# Editing a minibinder against a DUF3467 protein

The target is a protein containing DUF3467, a domain of unknown function. Its site comprises a β-strand, nearby loops and a short helix.

Target sequence: MALPPPKPGTPIPLEIPPHVQPAYANLARISHAPAEFVLDFARFLPGDGKAVVTARVVMSPVALKLFLQAAAENLARFETNFGTINLPSGGSSSLADHLFRPFHGPQEPPPDKDKK

Starting minibinder, 93 residues: SRSRIAIAPSYDSENRRLDAAISYETEDQTIFAVLEGPPVRDLDDFRDVVRQALRALGVDEDEVEAVISIPAFEEFFRELRESGRASLVLELR

Predicted structure:
Amino acid sequence: MALPPPKPGTPIPLEIPPHVQPAYANLARISHAPAEFVLDFARFLPGDGKAVVTARVVMSPVALKLFLQAAAENLARFETNFGTINLPSGGSSSLADHLFRPFHGPQEPPPDKDKK
Amino acid sequence: SRSRIAIAPSYDSENRRLDAAISYETEDQTIFAVLEGPPVRDLDDFRDVVRQALRALGVDEDEVEAVISIPAFEEFFRELRESGRASLVLELR
Repeated sequence: MALPPPKPGTPIPLEIPPHVQPAYANLARISHAPAEFVLDFARFLPGDGKAVVTARVVMSPVALKLFLQAAAENLARFETNFGTINLPSGGSSSLADHLFRPFHGPQEPPPDKDKK
Repeated sequence: SRSRIAIAPSYDSENRRLDAAISYETEDQTIFAVLEGPPVRDLDDFRDVVRQALRALGVDEDEVEAVISIPAFEEFFRELRESGRASLVLELR
């Protein structure tokens, strides 16, 4: 059965079927090919032998970019209402550039004498 | 193919918890995790926690052992103990 087209400016209806269950995720893997991104959300708790993927989502590059913008806006509203989220490295506005760049430049140890 | 590992632990003293943000990047893939656990007692304990976390990100076993054995790893642990937070970024081959 087809729904009527929504009027301009009207939110698109969203239904959550009963079989869709909430999934806990504390690990994510983001990968891409030329036409798609794959988001794997997984649970990994102390004592587990492996991370278990609990949800896999495939998005076009445009959809992923819009998702990131929407998530960032919602996160900003959350922090306004409930306070800044402190990340383990002291919190930063850019996750990849600020959280994971404590040592600028190469960080690998000097090569040993019998390099592989 | 080059890869990058970043590990950023911090203590939450109010909840007596060790938190960590960890990432593993390759040319076309990024894996990150947010982990929590009890405070570590010493360097060996910390190595075990990091070993388990890196395995969860899919880091090869030989690379896992190399990461936890580099000289900078001890400084990384000392920084965590002294300031309550630290970070380590490594590039792998």

The binder's third strand pairs with target residues N26 to H32 through backbone hydrogen bonds. All structures and binding outcomes here are predictions, with no affinity measurements behind them. Every edit is to the binder and is judged against the working design, the best so far.

## Round 1: Q29E + I31V

On the pairing strand, Q29 touches target R29 and S31, and I31 touches target L27 and R29. The change is predicted to improve binding and becomes the working design. The binder repositions, keeping these contacts, and E29 forms a salt bridge with target R29. Charge pairing is a plausible cause, though neither edit is tested alone.

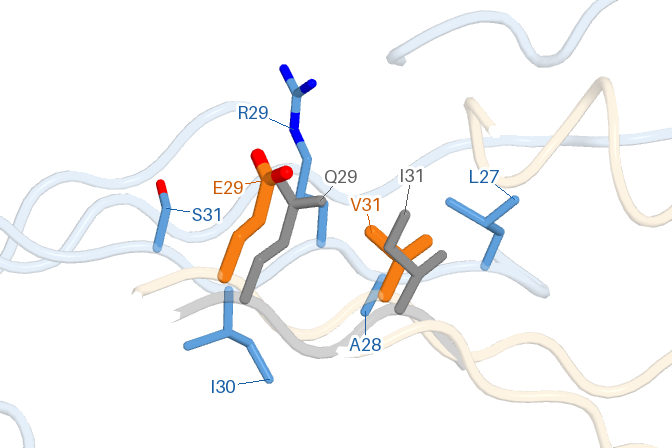
Q29E + I31V beside target L27 to S31, with old side chains gray, new ones orange and target residues blue. The close-ups each come from a single predicted structure, whose polar contacts are dashed; the description keeps to bonds found in a majority of the models.

## Round 2: E27Q + D28E

In the preceding loop, E27 grazes target H32, while D28 rests against it and shares a backbone hydrogen bond. The predicted effect is neutral, so the working design stands. E28 keeps the bond, which needs no particular side chain, although the binder shifts and loses its E29 salt bridge.

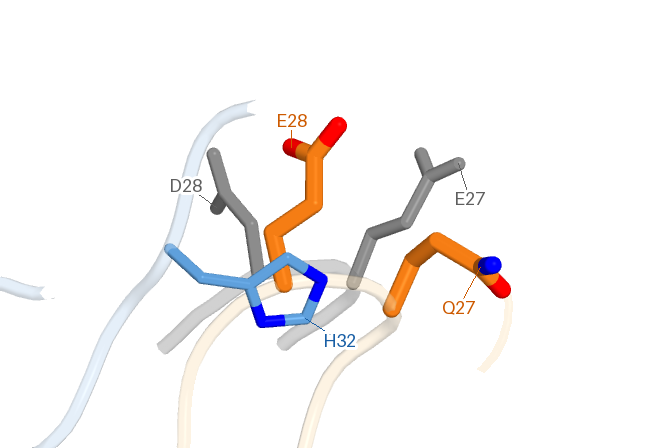
E27Q + D28E beside target H32.

## Round 3: D28N + V31R

D28 meets target H32, and V31 lies against target L27 and R29. This pair is predicted to impair binding and is dropped. N28 preserves the aspartate's contacts, but R31 leaves target L27 and brings positive charge near target R29, suggesting repulsion as a cause.

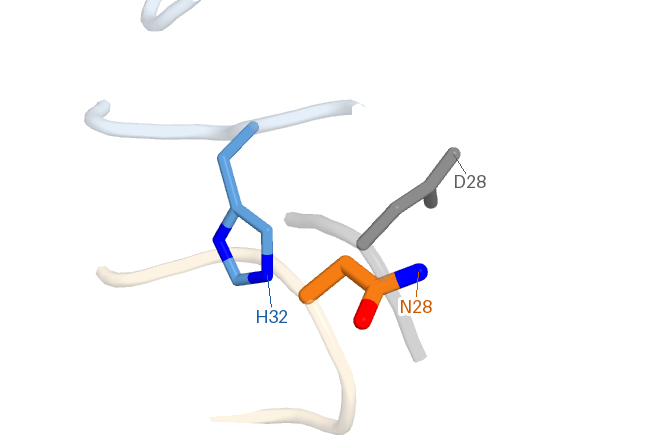
D28N beside target H32.

## Round 4: A8G

A8, on the first strand, lightly brushes target P88 and S89. The predicted effect is strongly negative, with no reliable bound arrangement, and alanine stays. Such faint contacts hardly explain this; glycine's flexibility may weaken the binder's sheet.

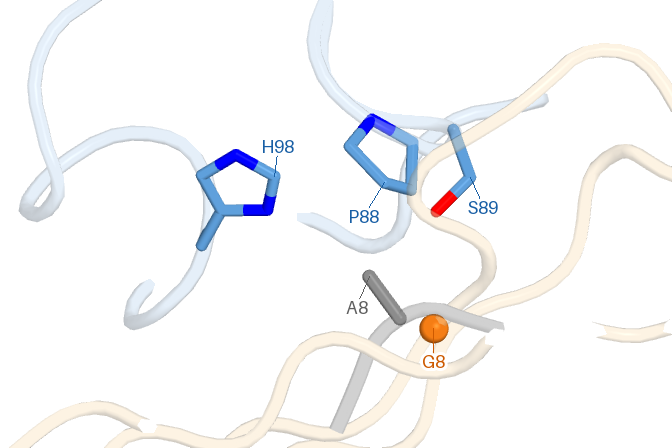
A8G, overlaid on the earlier pose, near target P88, S89 and H98.

## Round 5: E79R + A86N

E79, in the third helix, has no lasting target contact, and loop residue A86 skims target S89. The edits are predicted to impair binding and are discarded. Neither new residue engages the target. The binder moves, separating its F32 from target I30 and its R85 from target S89, but the cause is unclear.

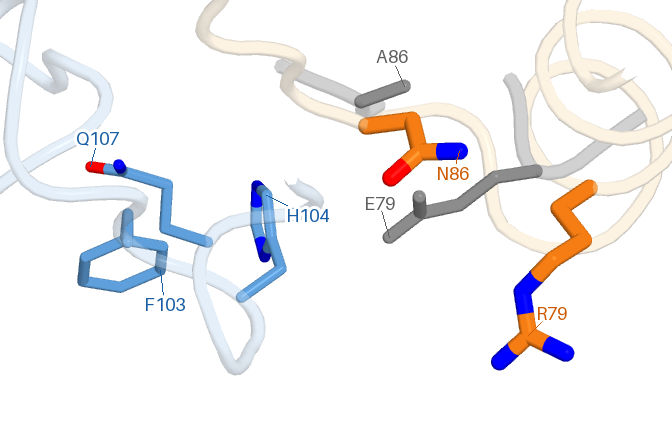
E79R + A86N with target F103, H104 and Q107.

## Round 6: E79D + V89P

E79 is free of the target, whereas V89, on the fourth strand, leans on target H98. The pair is predicted to impair binding severely and is rejected. No dependable complex emerges. Proline lacks a backbone NH and may disrupt the strand, though a contribution from D79 cannot be excluded.

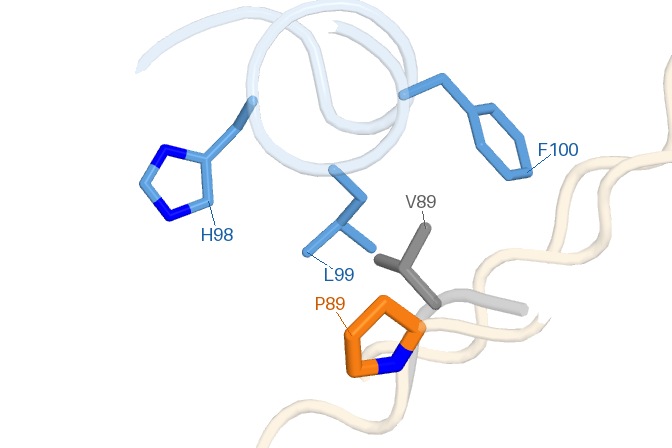
V89P near target H98, L99 and F100.

## Round 7: A33Q + E79H

A33, on the pairing strand, touches target L27; E79 has no regular partner. The predicted effect is negative, and neither edit is kept. Q33 still meets target L27, and H79 grazes target L95 and H98. However, binder V34 loses a hydrogen bond to target N26, and binder L35 leaves target F44. A polar amide may suit this hydrophobic patch poorly.

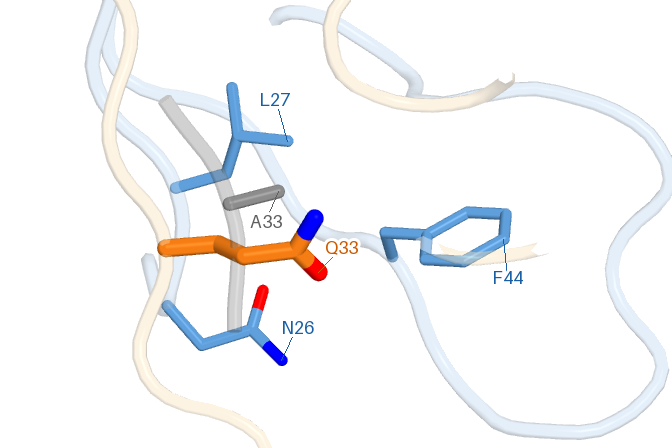
A33Q among target N26, L27 and F44.

## Round 8: A8F

A8 makes only glancing contact with target P88 and S89. Predicted binding is essentially unchanged, so alanine remains. The ring reaches target P88, S89, S93, S94, L95 and H98, but binder R85 leaves target S89 and binder R4 approaches the like-charged target R101. These costs may cancel the added packing.

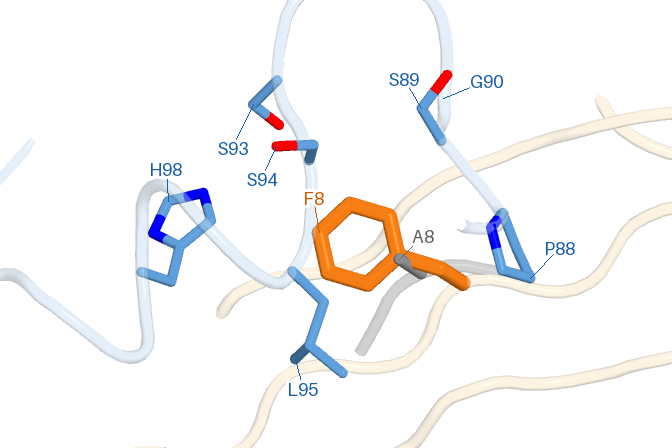
A8F beside target P88 to G90, S93 to L95 and H98.

## Round 9: E79T + S87T

Neither helical E79 nor loop residue S87 consistently touches the target. The predicted effect is negligible, and the working design holds. T79 stays clear and T87 just reaches target H98, probably too lightly to matter.

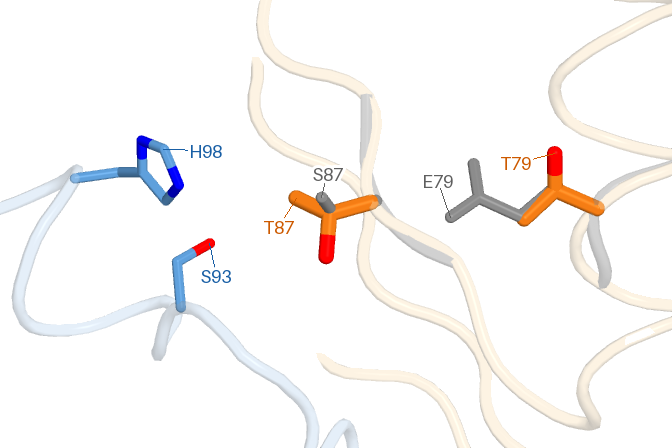
E79T + S87T near target S93 and H98, with the old binder overlaid on the new pose.

## Round 10: A33L

A33 offers only a methyl group to target L27. Leucine is predicted to improve binding and is carried forward. It contacts target N26, L27 and F44. As the binder resettles, its L35 and P38 reach target P46, and its Q52 reaches target F44. A larger nonpolar side chain probably fills space that alanine leaves open, without the cost of burying glutamine's amide.

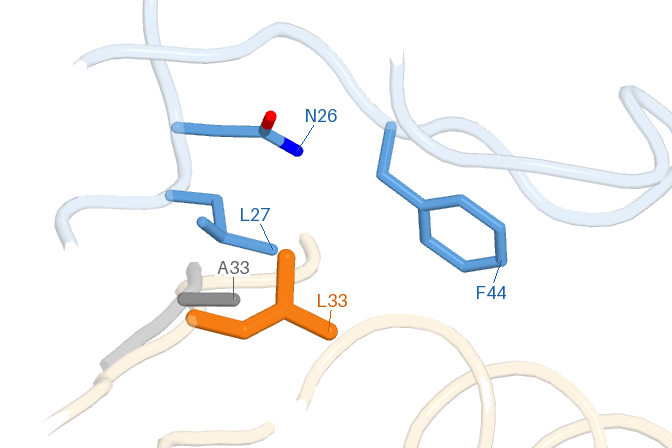
A33L among target N26, L27 and F44.

## Round 11: A8G + S10T

A8 brushes target P88 and S89, while S10 rests on that proline and hydrogen-bonds to its backbone. The predicted effect is negative, and both edits are set aside. G8 only grazes target P88, and T10 moves to target L87. Despite a new backbone bond from binder Y11 to target N86, the one from binder D28 to target H32 breaks. Round 4 makes glycine the likelier cause.

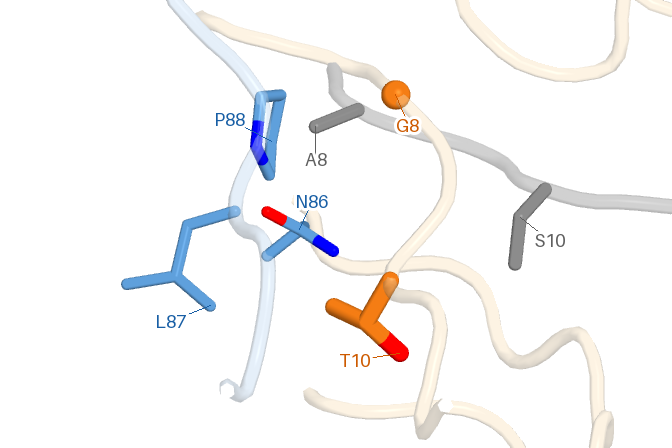
A8G + S10T near target N86, L87 and P88, with the old binder overlaid on the new pose.

## Round 12: I68V

I68, in the second helix, has no persistent target contact. Predicted binding stays level, and isoleucine is retained. Valine also stays off the target, and contacts gained elsewhere, such as binder A21 with target L95, bring no evident benefit.

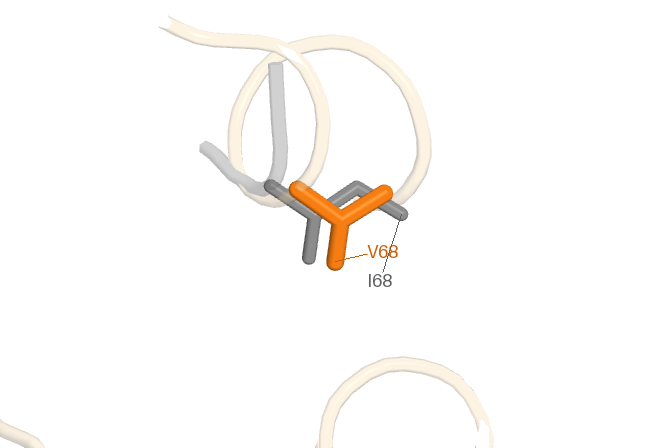
I68V, with no target residue close enough to draw.

## Round 13: P38V + R93Q

P38, on the pairing strand, touches target P46; the terminal R93 now has no stable partner. Together the edits are predicted to improve binding, and they join the working design. V38 keeps the proline contact, Q93 remains free, and binder A8 settles against target S89. Valine's preference for strands or the removal of a positive charge could help, but the contacts do not decide between them.

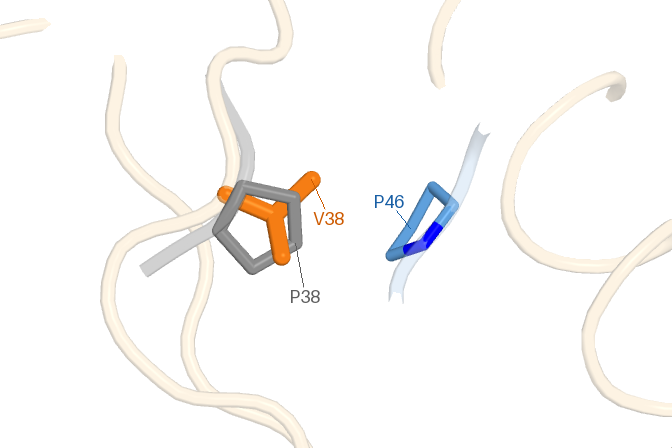
P38V beside target P46.

## Round 14: L57Y

L57, in the first helix, sits against target L27. Tyrosine is predicted to impair binding and is not adopted. It still touches that leucine, but binder A6 and A8 lose target L99 and S89 respectively, while binder S23 and F32 gain target L99. The bulky ring may disturb the fit.

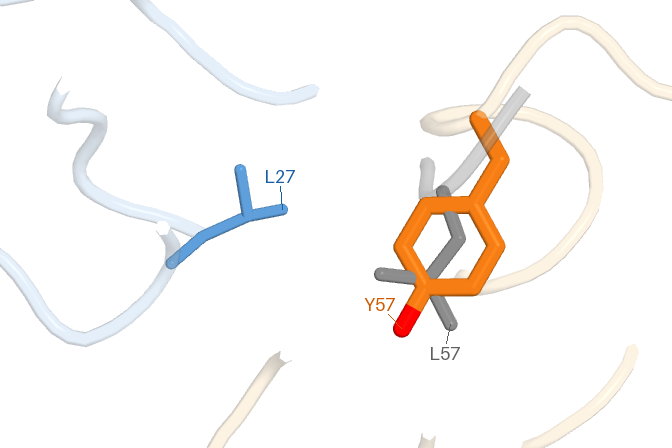
L57Y beside target L27.

## Round 15: S10T

S10 now only skims target P88. The predicted effect is neutral, so serine stays. Threonine lies more fully against the proline, apparently to little advantage. Its tolerance here supports suspecting glycine in round 11, although the working design has since changed.

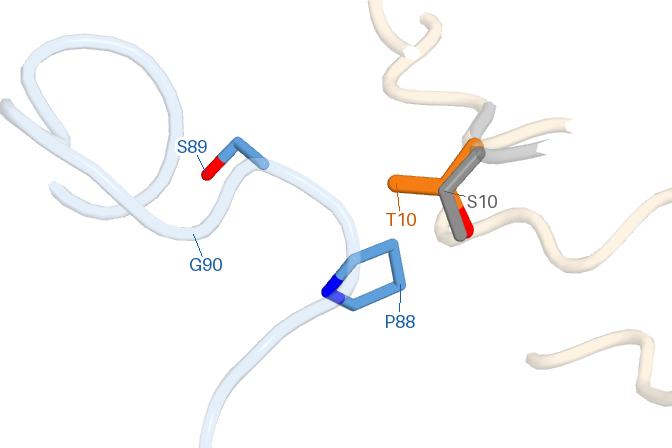
S10T near target P88, S89 and G90.

## Round 16: L57N

L57 again starts in contact with target L27. Little change in binding is predicted, and leucine remains. Asparagine hardly reaches target L27, and binder A6 loses target L99, as it does with tyrosine. Excess bulk therefore seems more costly here than reduced hydrophobic contact.

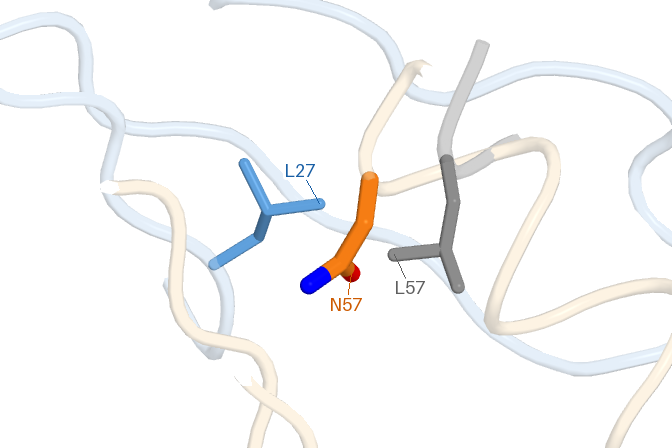
L57N beside target L27.

## Round 17: E75A

E75, in the third helix, does not reliably meet the target. The predicted effect is neutral, leaving the working design as it is. Alanine makes no contact either, although binder R4 gains one with target F103, so this charge appears dispensable.

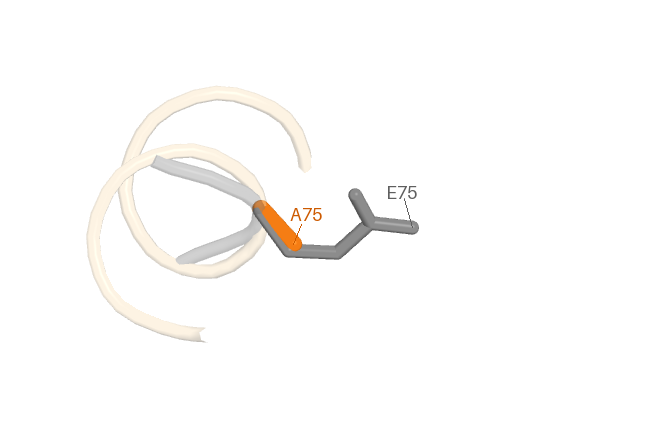
E75A, with no target residue near enough to show.

## What the predictions favor

The best design, from round 13, carries Q29E + I31V + A33L + P38V + R93Q. It is predicted to bind far better than the starting design, with a confidently modelled interface.

Final sequence: SRSRIAIAPSYDSENRRLDAAISYETEDETVFLVLEGVPVRDLDDFRDVVRQALRALGVDEDEVEAVISIPAFEEFFRELRESGRASLVLELQ

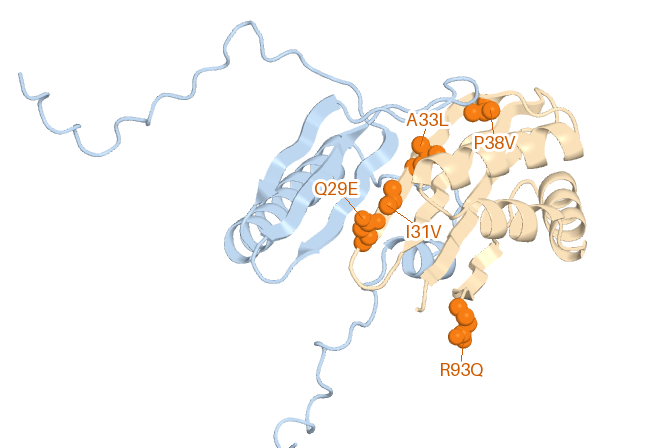
The final complex, with the target pale blue, the binder pale orange and side chains changed from the start as orange spheres.

The predictions favor an intact strand pairing, with binder D28, T30, F32 and V34 hydrogen-bonded to the backbone of target H32, I30, A28 and N26 respectively. Along that strand they favor nonpolar side chains: valine at 31 against target L27, leucine at 33 bridging target L27 and F44, and L35 and V38 against target P46. Of the retained edits, only A33L shows its predicted benefit alone. Glutamate at binder position 29 suits target R29, although the salt bridge is absent from the final model.

A second patch sets binder A6, A8, A21 and V89 against target P88, S89, H98 and L99. Alanine suffices at position 8, where a larger ring brings no predicted gain. The predictions argue against glycine at binder position 8 and tyrosine at 57. Less certainly, because they appear only in paired edits, they also disfavor arginine at 31, glutamine at 33 and proline at 89.